The target is a protein containing a pyruvate/ketoisovalerate oxidoreductase catalytic domain, and the sequence used may cover just one domain of it. Its site combined two helices with a neighbouring strand and loops.

Target sequence: MNIRFTGFGGQGIILSGVIYGWAAILDNKNAIQTQSYGSSARGGACKCDVIIQDSYIYELVPSGNDILVAFSQPAFEKYKKSLIKNGLLFYDSDLVNIDKFDAESYSISATDIAFKEFGQKLFANIIMLGFLNAKTSIINPEAIEESIRHYVPSKFADTNIKAFKLGMKLN

Starting nanobody (VHH): QVQLQESGGGLVQAGGSLRLSCVASGRIPEDIIMVWFRQAPGKERKFVAAIENGKAVYAESVKGRFTISRDNAKNTVHLQMNSLKPEDTAVYYCHSHNFSTGVSYWGKGTQVTVSS

The predicted pose of the binder on its target:
Amino acid sequence: MNIRFTGFGGQGIILSGVIYGWAAILDNKNAIQTQSYGSSARGGACKCDVIIQDSYIYELVPSGNDILVAFSQPAFEKYKKSLIKNGLLFYDSDLVNIDKFDAESYSISATDIAFKEFGQKLFANIIMLGFLNAKTSIINPEAIEESIRHYVPSKFADTNIKAFKLGMKLN
Amino acid sequence: QVQLQESGGGLVQAGGSLRLSCVASGRIPEDIIMVWFRQAPGKERKFVAAIENGKAVYAESVKGRFTISRDNAKNTVHLQMNSLKPEDTAVYYCHSHNFSTGVSYWGKGTQVTVSS
């Protein structure tokens, strides 16, 4: 399973990818991560690739993404062609318009929900991670919760776990 | 190539304690995840505790009873197991993983048996 998280720098794109890959190891799977931070220019796209599978990973250079997650219009436009045939698109409907894109897609208003439920937009990435994992069942949710506790400051861990669980309940 | 070797398993009565050690044959960087897994008879192998960059997490079933620690000078990871229960009976495996290469190492495991 090859997953690409995309958006602007500061939207937690790298964090989402490292949380998911770390959780895969706790769930007794194999994982590889690669990160590409966009340019410092405004609108620069940022990505994090995570390969997750039950066995040893022989392909270090992925041929395409099984899942694409988009948090900005420029990142969606830049990376939409990396999605394989029959791949899944996840996007924040507050930030991305997929008009005329032919793929199976799932969306939530992750930014609006993060603001309304938690008072801050920065939880949108964790809500989306919950939504993605509920739709795909790639990783046991307990492993993701412990990965969140590892990566986020302990003061914010419970709030991020609530955001993750909220995302799992959407749609 | 890194080799992992567990030790410290054995038979203990419920409520007792054991300390597992996992010694690596070569240096494992602090930023490589080290994981203790366990496998009970007829069950899938499950996560117990993990440590990376000095920060540890635990499976819910062992929180407050088990402590993972790492001694980089000795290339050793420990699992202190207190208040042991019969359901903790399993083979315990040490595991390391590199996210950049996908390379993993596994120990051969050490048996822990907790009698009632």
């Amino acid at each position: 399973m090859n997953i690409r998280f995309t958006g602007f720098g500061g939207q937690g794109i790298i964090l989402s990818g490292v949380i998911y890959g770390w959780a895969a190891i706790l769930d007794n799977k194999n994982a590889i991560q690669t990160q590409s931070y966009g340019s410092s220019a405004r609108g620069g796209a940022c990505k994090c690739d995570v390969i997750i599978q039950d066995s040893y990973i022989y392909e270090l250079v992925p041929s395409g993404n099984d899942i694409l997650v988009a948090f900005s219009q420029p990142a969606f436009e830049k990376y939409k062609k990396s999605l394989i045939k029959n791949g899944l698109l996840f996007y924040d409907s507050d930030l991305v318009n997929i008009d005329k894109f032919d793929a199976e897609s799932y969306s939530i208003s992750a930014t609006d929900i993060a603001f309304k439920e938690f008072g801050q937009k920065l939880f949108a990435n964790i809500i989306m991670l919950g939504f993605l994992n509920a739709k795909t069942s790639i990783i046991n949710p307990e492993a993701i919760e412990e990965s969140i506790r590892h990566y986020v400051p302990s003061k914010f861990a419970d709030t991020n776990i609530k955001a993750f669980k909220l995302g799992m309940k959407l749609n | 190539q890194v080799q992992l070797q567990e030790s410290g398993g054995g038979l203990v009565q419920a409520g007792g304690s054991l300390r597992l050690s996992c010694v690596a044959s070569g240096r494992i960087p602090e930023d490589i995840i080290m994981v203790w897994f366990r496998q009970a008879p007829g069950k899938e192998r499950k996560f117990v505790a993990a440590i990376e960059n000095g920060k540890a997490v635990y499976a819910e079933s062992v929180k407050g009873r088990f402590t993972i620690s790492r001694d980089n000078a000795k290339n050793t990871v420990h699992l202190q197991m207190n208040s042991l229960k019969p359901e903790d009976t399993a083979v315990y495996y040490c595991h390391s993983h590199n996210f950049s290469t996908g390379v993993s190492y596994w120990g051969k495991g050490t048996q822990v048996t907790v009698s009632s």

Numbering is sequential along each chain, with no antibody scheme applied. All structures and binding effects here, however plausible, were computed and not measured.

On the target, one helix presented Trp22, Ile25 and Leu26, leading into Asn28 and the strand carrying Ala31 and Gln33. The other presented Glu142, Glu146, Arg149 and His150. The binder's CDR2 bridged the helices, CDR3 reached the strand, and CDR1 and the framework helped cover the first helix. Mutated positions below always belong to the binder, and the residues they touch belong to the target.

The first candidate was Val57→Leu/Phe99→Gln. Val57 in CDR2 had rested against Trp22, Glu146, Arg149 and His150. Phe99 in CDR3 had covered Gly21, Trp22, Ile25, Ala31 and Gln33, and shared a backbone hydrogen bond with Gln33. Swapped into the starting design, the pair severely impaired predicted binding. No reliable complex emerged. A polar amide may suit that greasy patch poorly, or leucine may fit badly between the helices.

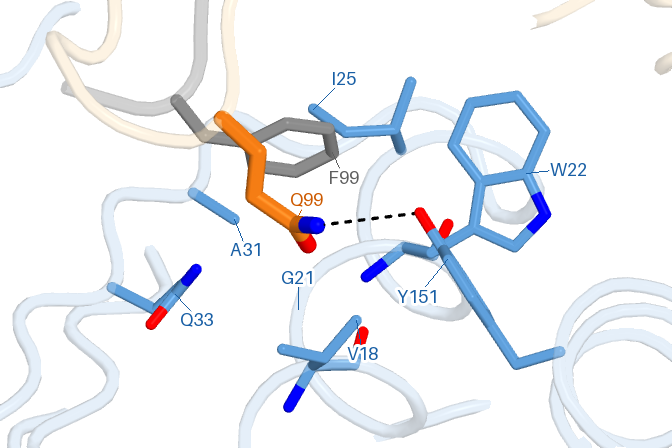
Phe99→Gln near target Gly21, Trp22, Ile25, Ala31 and Gln33, with the old side chain gray, the new one orange and target residues blue. The close-ups each come from a single predicted structure, whose polar contacts are dashed; the text goes by what most predictions agree on, which may be fewer bonds.

Next came Tyr58→Leu/Gly102→Gln. Tyr58 in CDR2 had only grazed Glu146, while Gly102 in CDR3 had brushed Asn30, Ala31, Ile32 and Tyr56. The result was likely a far poorer binder than the start. Gln102 hydrogen-bonded to Asn30 and the Ile57 backbone and lay against Ile32 and Tyr56, while Leu58 stayed peripheral and the binder's Arg45 lost its bond to Asn28. These contacts hardly explain the drop, though the loop may need glycine's flexibility.

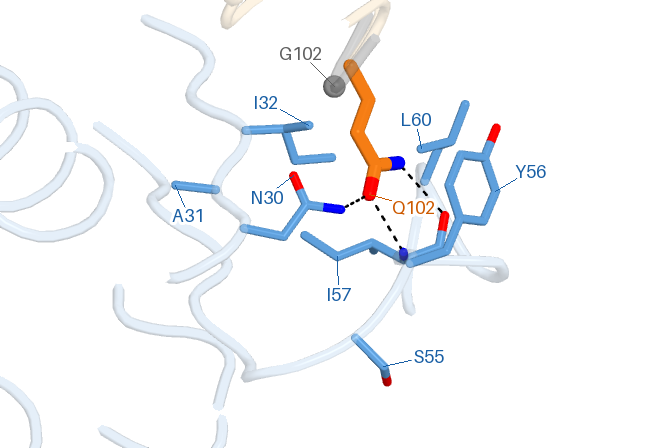
Gly102→Gln near target Asn30, Ile32, Tyr56 and Ile57.

Lys55→Gly removed a CDR2 side chain that had leaned on His150, at a position whose backbone also hydrogen-bonded to that residue. The modelled interaction suffered badly. Gly55 kept only a faint touch on His150, and Arg45 again let go of Asn28. Lysine's long side chain probably helped hold the loop against the end of the helix.

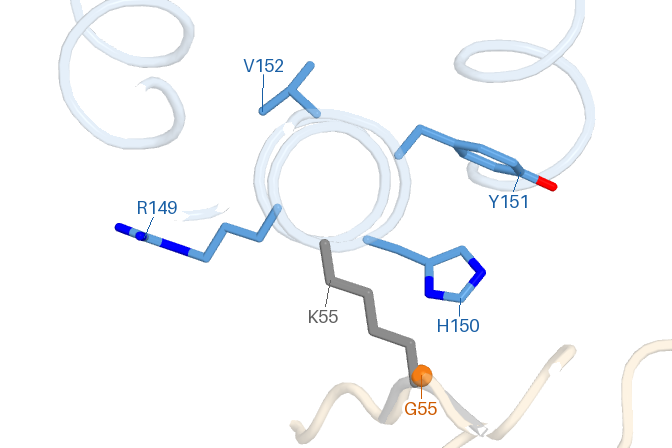
Lys55→Gly near target Arg149, His150 and Val152.

Ile33→Ala/Glu52→Ala shortened two side chains. Ile33 in CDR1 had sat against Trp22 and Ile25, and Glu52 in CDR2 had touched Trp22 and hydrogen-bonded to both it and His150. The change sharply weakened predicted binding, leaving no trustworthy placement of the nanobody. Presumably the tryptophan lost too much hydrophobic cover, its polar partner, or both.

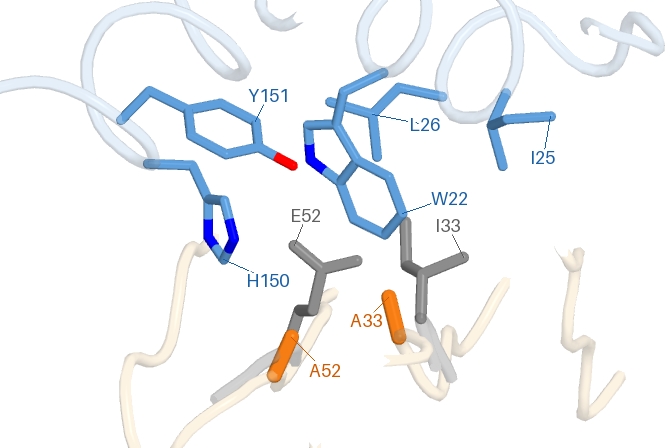
Glu52→Ala and Ile33→Ala near target Trp22, Ile25 and His150.

Val57→Gly stripped away the side chain lying between Trp22 and the second helix. This was likely a much poorer binder than the start. Gly57 merely skimmed Glu146. Elsewhere, the binder's Tyr58 backbone gained a hydrogen bond to Glu146, His97 gained one to Asn30, and Glu60 was no longer near the like-charged Glu146. Those apparent gains seemingly could not repay the lost packing.

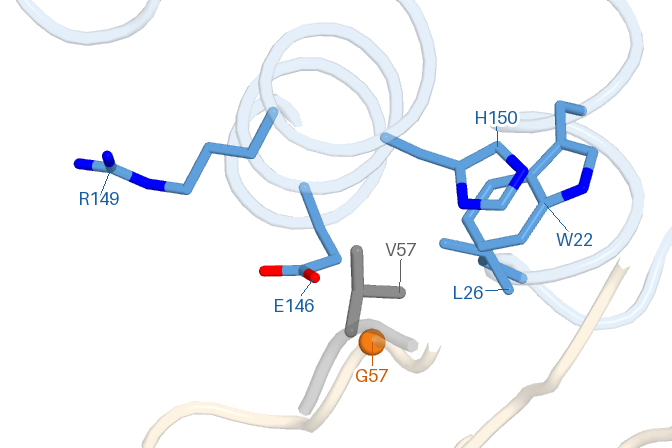
Val57→Gly near target Trp22, Glu146, Arg149 and His150.

Lys55→His/His95→Trp replaced the lysine on His150 and a CDR3 histidine that had scarcely reached Ile25. The computed interaction suffered heavily, and the binding arrangement became uncertain. A short, rigid ring may be a poor substitute for lysine, and tryptophan may have crowded the base of CDR3, but the two effects could not be separated.

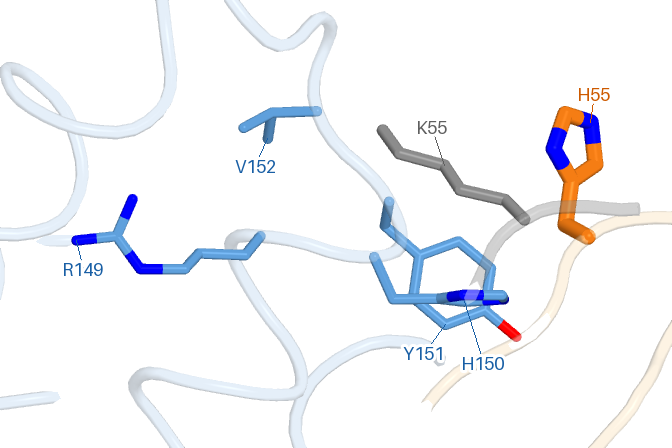
Lys55→His near target Arg149, His150 and Val152.

Ala59→Gly altered a CDR2 residue with only a marginal contact to Glu142. Placed in the starting design, it impaired predicted binding. Gly59 had no consistent target contact, and the binder's Ala50 slipped off Trp22. The effect may have been indirect, since glycine tends to loosen a strand and this one supported residues facing the target.

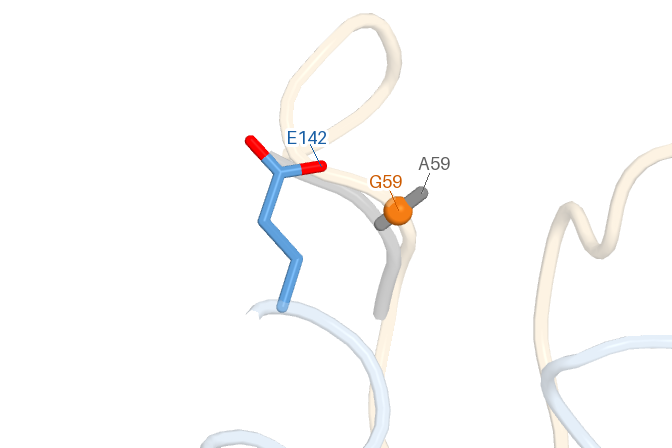
Ala59→Gly near target Glu142.

Glu52→Arg/Val57→Thr changed both the hydrogen-bond partner of Trp22 and His150 and the valine between the helices. It was likely a poorer binder than the start. Arg52 still touched Trp22 but made neither bond. Thr57 touched Glu146 and bonded to His150, yet left Trp22 and Arg149. The binder's His97 and Trp106 gained contacts with Asn30 and Asn28 respectively, while Arg45 lost its bond. Arginine cannot accept a hydrogen bond from tryptophan's ring NH, and threonine is less greasy than valine, so either could have contributed.

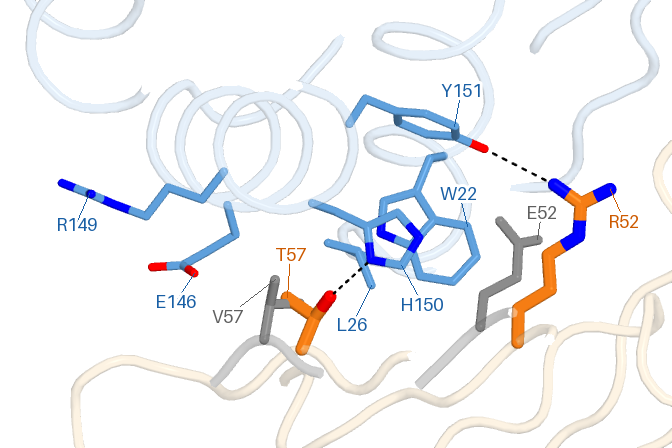
Val57→Thr and Glu52→Arg near target Trp22, Glu146, Arg149 and His150.

Glu52→Gln/Thr101→Leu neutralized that same partner of Trp22 and His150 and changed a CDR3 residue that had lightly brushed Ile32 and Leu60. The predicted interaction benefited, and this became the best design so far. Gln52 preserved both hydrogen bonds, Leu101 remained marginal, and the binder's Val35 and Phe37 settled onto Leu26. An amide may be cheaper to bury than a carboxylate, although neither mutation was tested alone. The bond from Arg45 to Asn28 disappeared here too, so it seemed dispensable.

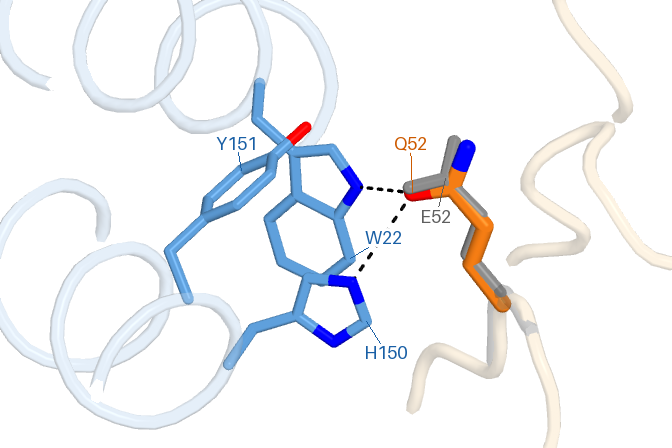
Glu52→Gln near target Trp22, His150 and Tyr151.

On that new background, Ile33→Thr/Tyr58→Leu replaced the isoleucine covering Trp22 and Ile25 and the tyrosine at the edge of Glu146. The pair greatly impaired predicted binding, with no dependable complex. Threonine would put a hydroxyl against a hydrophobic surface, but Leu58 had also appeared in an earlier losing candidate and could share the blame.

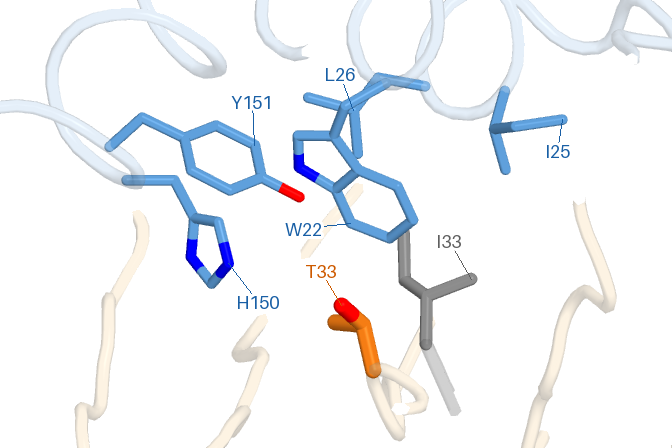
Ile33→Thr near target Trp22, Ile25 and Leu26.

Gly102→Asp/Ser104→Ala changed two lightly engaged CDR3 residues, the glycine near Asn30, Ala31, Ile32 and Tyr56, and the serine near Asn30. This was likely a far poorer binder than the best design so far, and it could not be placed with confidence. Such faint contacts explain little, though a loop that depends on glycine would fit both candidates altered at 102.

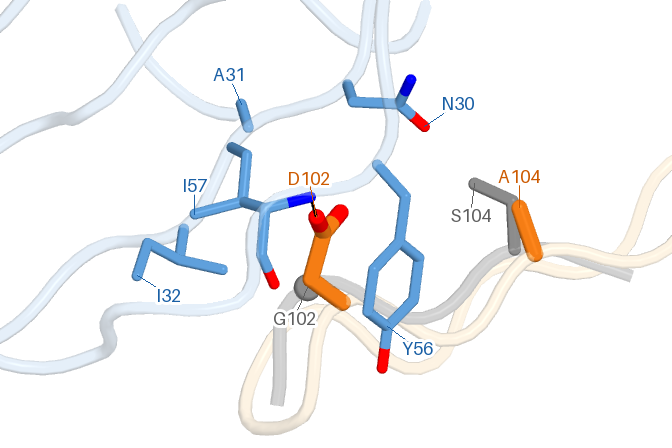
Gly102→Asp and Ser104→Ala near target Asn30, Ala31, Ile32 and Tyr56.

Ala50→Tyr/Lys55→Thr acted on CDR2. Ala50 had touched Trp22, while Lys55, in this background, lay along His150 and hydrogen-bonded to the backbones of Arg149, His150 and Val152. The modelled interaction suffered severely, yielding no credible arrangement. Carbonyls exposed at the end of a helix suit a lysine amine, and threonine probably could not reach them. Tyrosine may also have been too bulky beside Trp22.

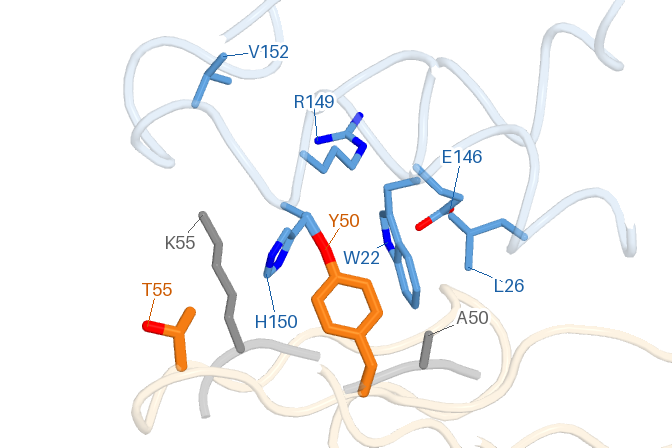
Lys55→Thr and Ala50→Tyr near target Trp22, Arg149, His150 and Val152.

His97→Gln replaced a CDR3 residue that had rested on Ile25 and hydrogen-bonded to the Ala31 backbone. Swapped into the best design so far, which carried Phe99 and Leu101, it greatly reduced predicted binding. No reliable complex was obtained. Glutamine can donate a similar hydrogen bond, so the original contacts do not explain the loss in this particular loop.

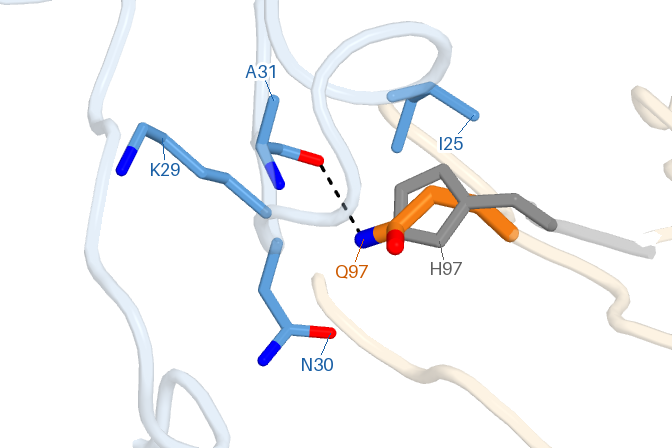
His97→Gln near target Ile25, Lys29, Asn30 and Ala31.

Lys55→Pro/Tyr58→Ile exchanged the lysine bonded to the backbone around His150 and the tyrosine grazing Glu146. It was likely a much poorer binder than the best design so far, with no well-defined binding mode. Proline has no amine to offer those carbonyls and may have distorted CDR2, while the part played by Ile58 stayed unresolved.

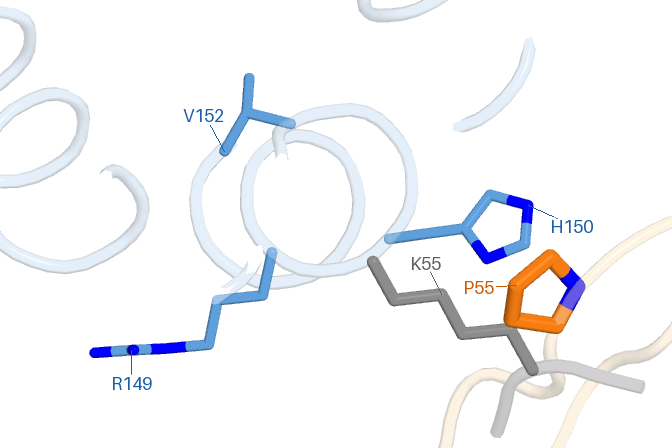
Lys55→Pro near target Arg149, His150 and Val152.

Ile33→Ser changed only the CDR1 residue covering Trp22 and Ile25. The predicted interaction suffered greatly, and the nanobody found no convincing position. This isolated what the alanine and threonine candidates had suggested: the patch apparently needed a substantial hydrophobic side chain.

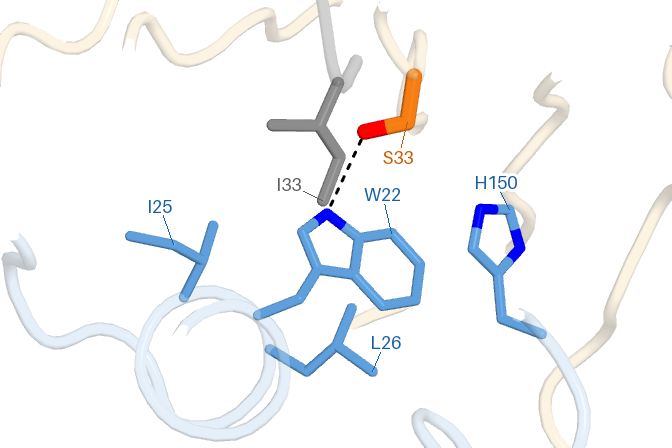
Ile33→Ser near target Trp22, Ile25 and Leu26.

Phe99→Leu replaced the CDR3 ring that spanned Gly21, Trp22, Ile25, Ala31 and Gln33. Added to the best design so far, it boosted predicted binding and was carried forward. Leu99 kept the backbone hydrogen bond with Gln33 and the same neighbours apart from Trp22. The contacts offer no clear reason for the gain, but a smaller, still hydrophobic side chain may have fitted more easily between helix and strand.

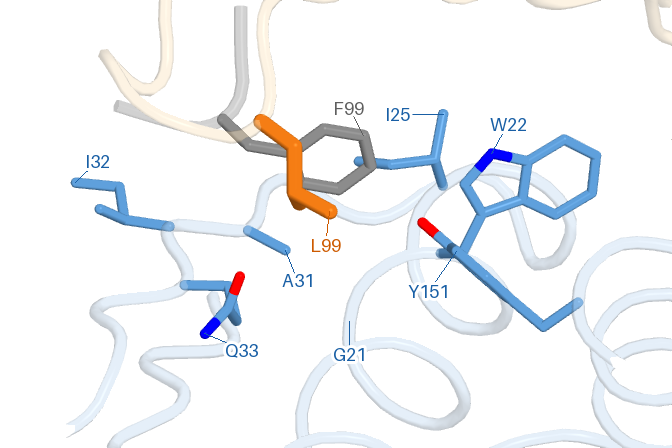
Phe99→Leu near target Gly21, Trp22, Ile25, Ala31 and Gln33.

His97→Gln/Leu101→Thr revisited the histidine on Ile25 and the Ala31 backbone, and restored the original residue at 101, where leucine had only brushed Ile32. This was likely a better binder than the best design so far, and took its place. Gln97 kept histidine's contacts and added a bond to the Lys29 backbone, while Thr101 stayed peripheral. Gln52 gained contact with His150 and Leu99 with Ile32, as Ala50 eased off Trp22. Since Gln97 had fared badly alongside Phe99 and Leu101, its fit apparently depended on Leu99, Thr101 or both.

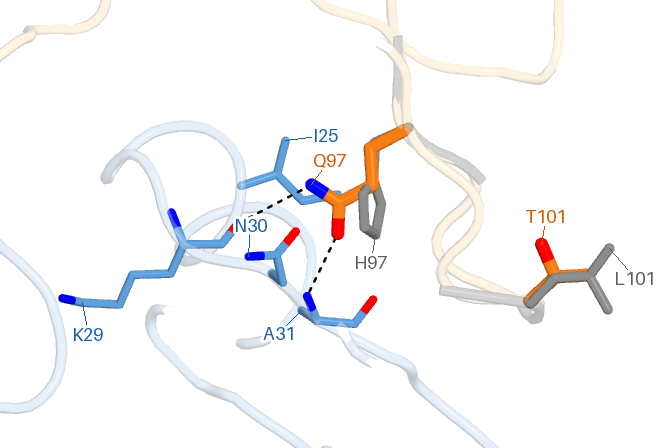
His97→Gln and Leu101→Thr near target Ile25, Lys29, Asn30 and Ala31.

Ala50→Tyr/Lys55→Glu changed an alanine now just skimming Trp22 and Leu26, and the lysine bonded to the backbones of Arg149, His150 and Val152. The computed interaction suffered badly, and no believable complex remained. Glutamate cannot donate hydrogen bonds to those carbonyls, and its charge would be unwelcome at a helix's C-terminal end. Tyr50 may have been crowded, but it was never tried with the lysine intact.

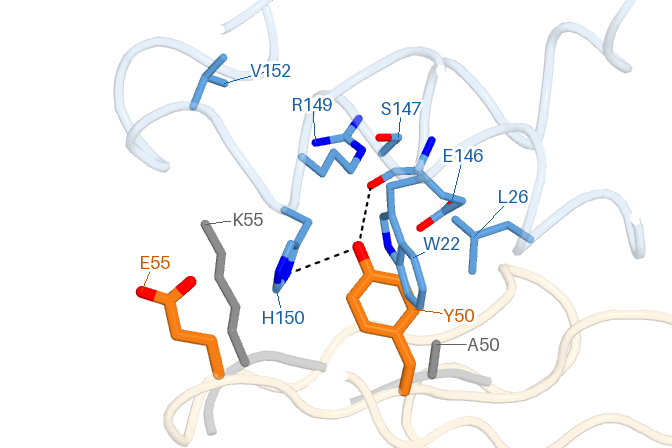
Ala50→Tyr and Lys55→Glu near target Trp22, Leu26, Arg149, His150 and Val152.

The best design overall therefore carried Glu52→Gln/His97→Gln/Phe99→Leu, with position 101 back at threonine. It was predicted to bind far better than the start, with a confidently modelled interface.

Final sequence: QVQLQESGGGLVQAGGSLRLSCVASGRIPEDIIMVWFRQAPGKERKFVAAIQNGKAVYAESVKGRFTISRDNAKNTVHLQMNSLKPEDTAVYYCHSQNLSTGVSYWGKGTQVTVSS

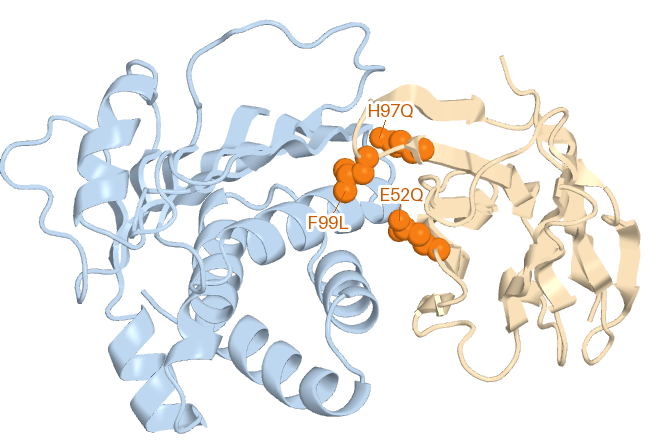
The whole final complex, with the target pale blue, the binder pale orange and side chains that differ from the start as orange spheres.

For this target, the predictions favored hydrophobic cover over Trp22, Ile25 and Leu26. The binder supplied it through Ile33, Val57 and Leu99, supported by Val35, Phe37 and Phe47. Position 33 needed a sizeable nonpolar side chain, 57 did best as compact valine, and 99 preferred leucine to phenylalanine while pairing its backbone with the target's Gln33.

Around that core, the predictions favored well-placed polar groups: a hydrogen-bonding residue at 52 for Trp22 and His150, and the long, positive Lys55 for the backbone at the end of the second helix. Gln97 suited the Lys29 and Ala31 backbones, but only in the loop containing Leu99 and Thr101. The binder's Lys63 also retained a salt bridge to Glu146, though its value was untested.

The predictions argued against small or polar residues at 33 and glycine at 55, 57 or 59. Arginine at 52, tyrosine at 50, and replacements of Tyr58 or Gly102 also appeared only in losing candidates, but always beside another mutation, so those warnings are less certain.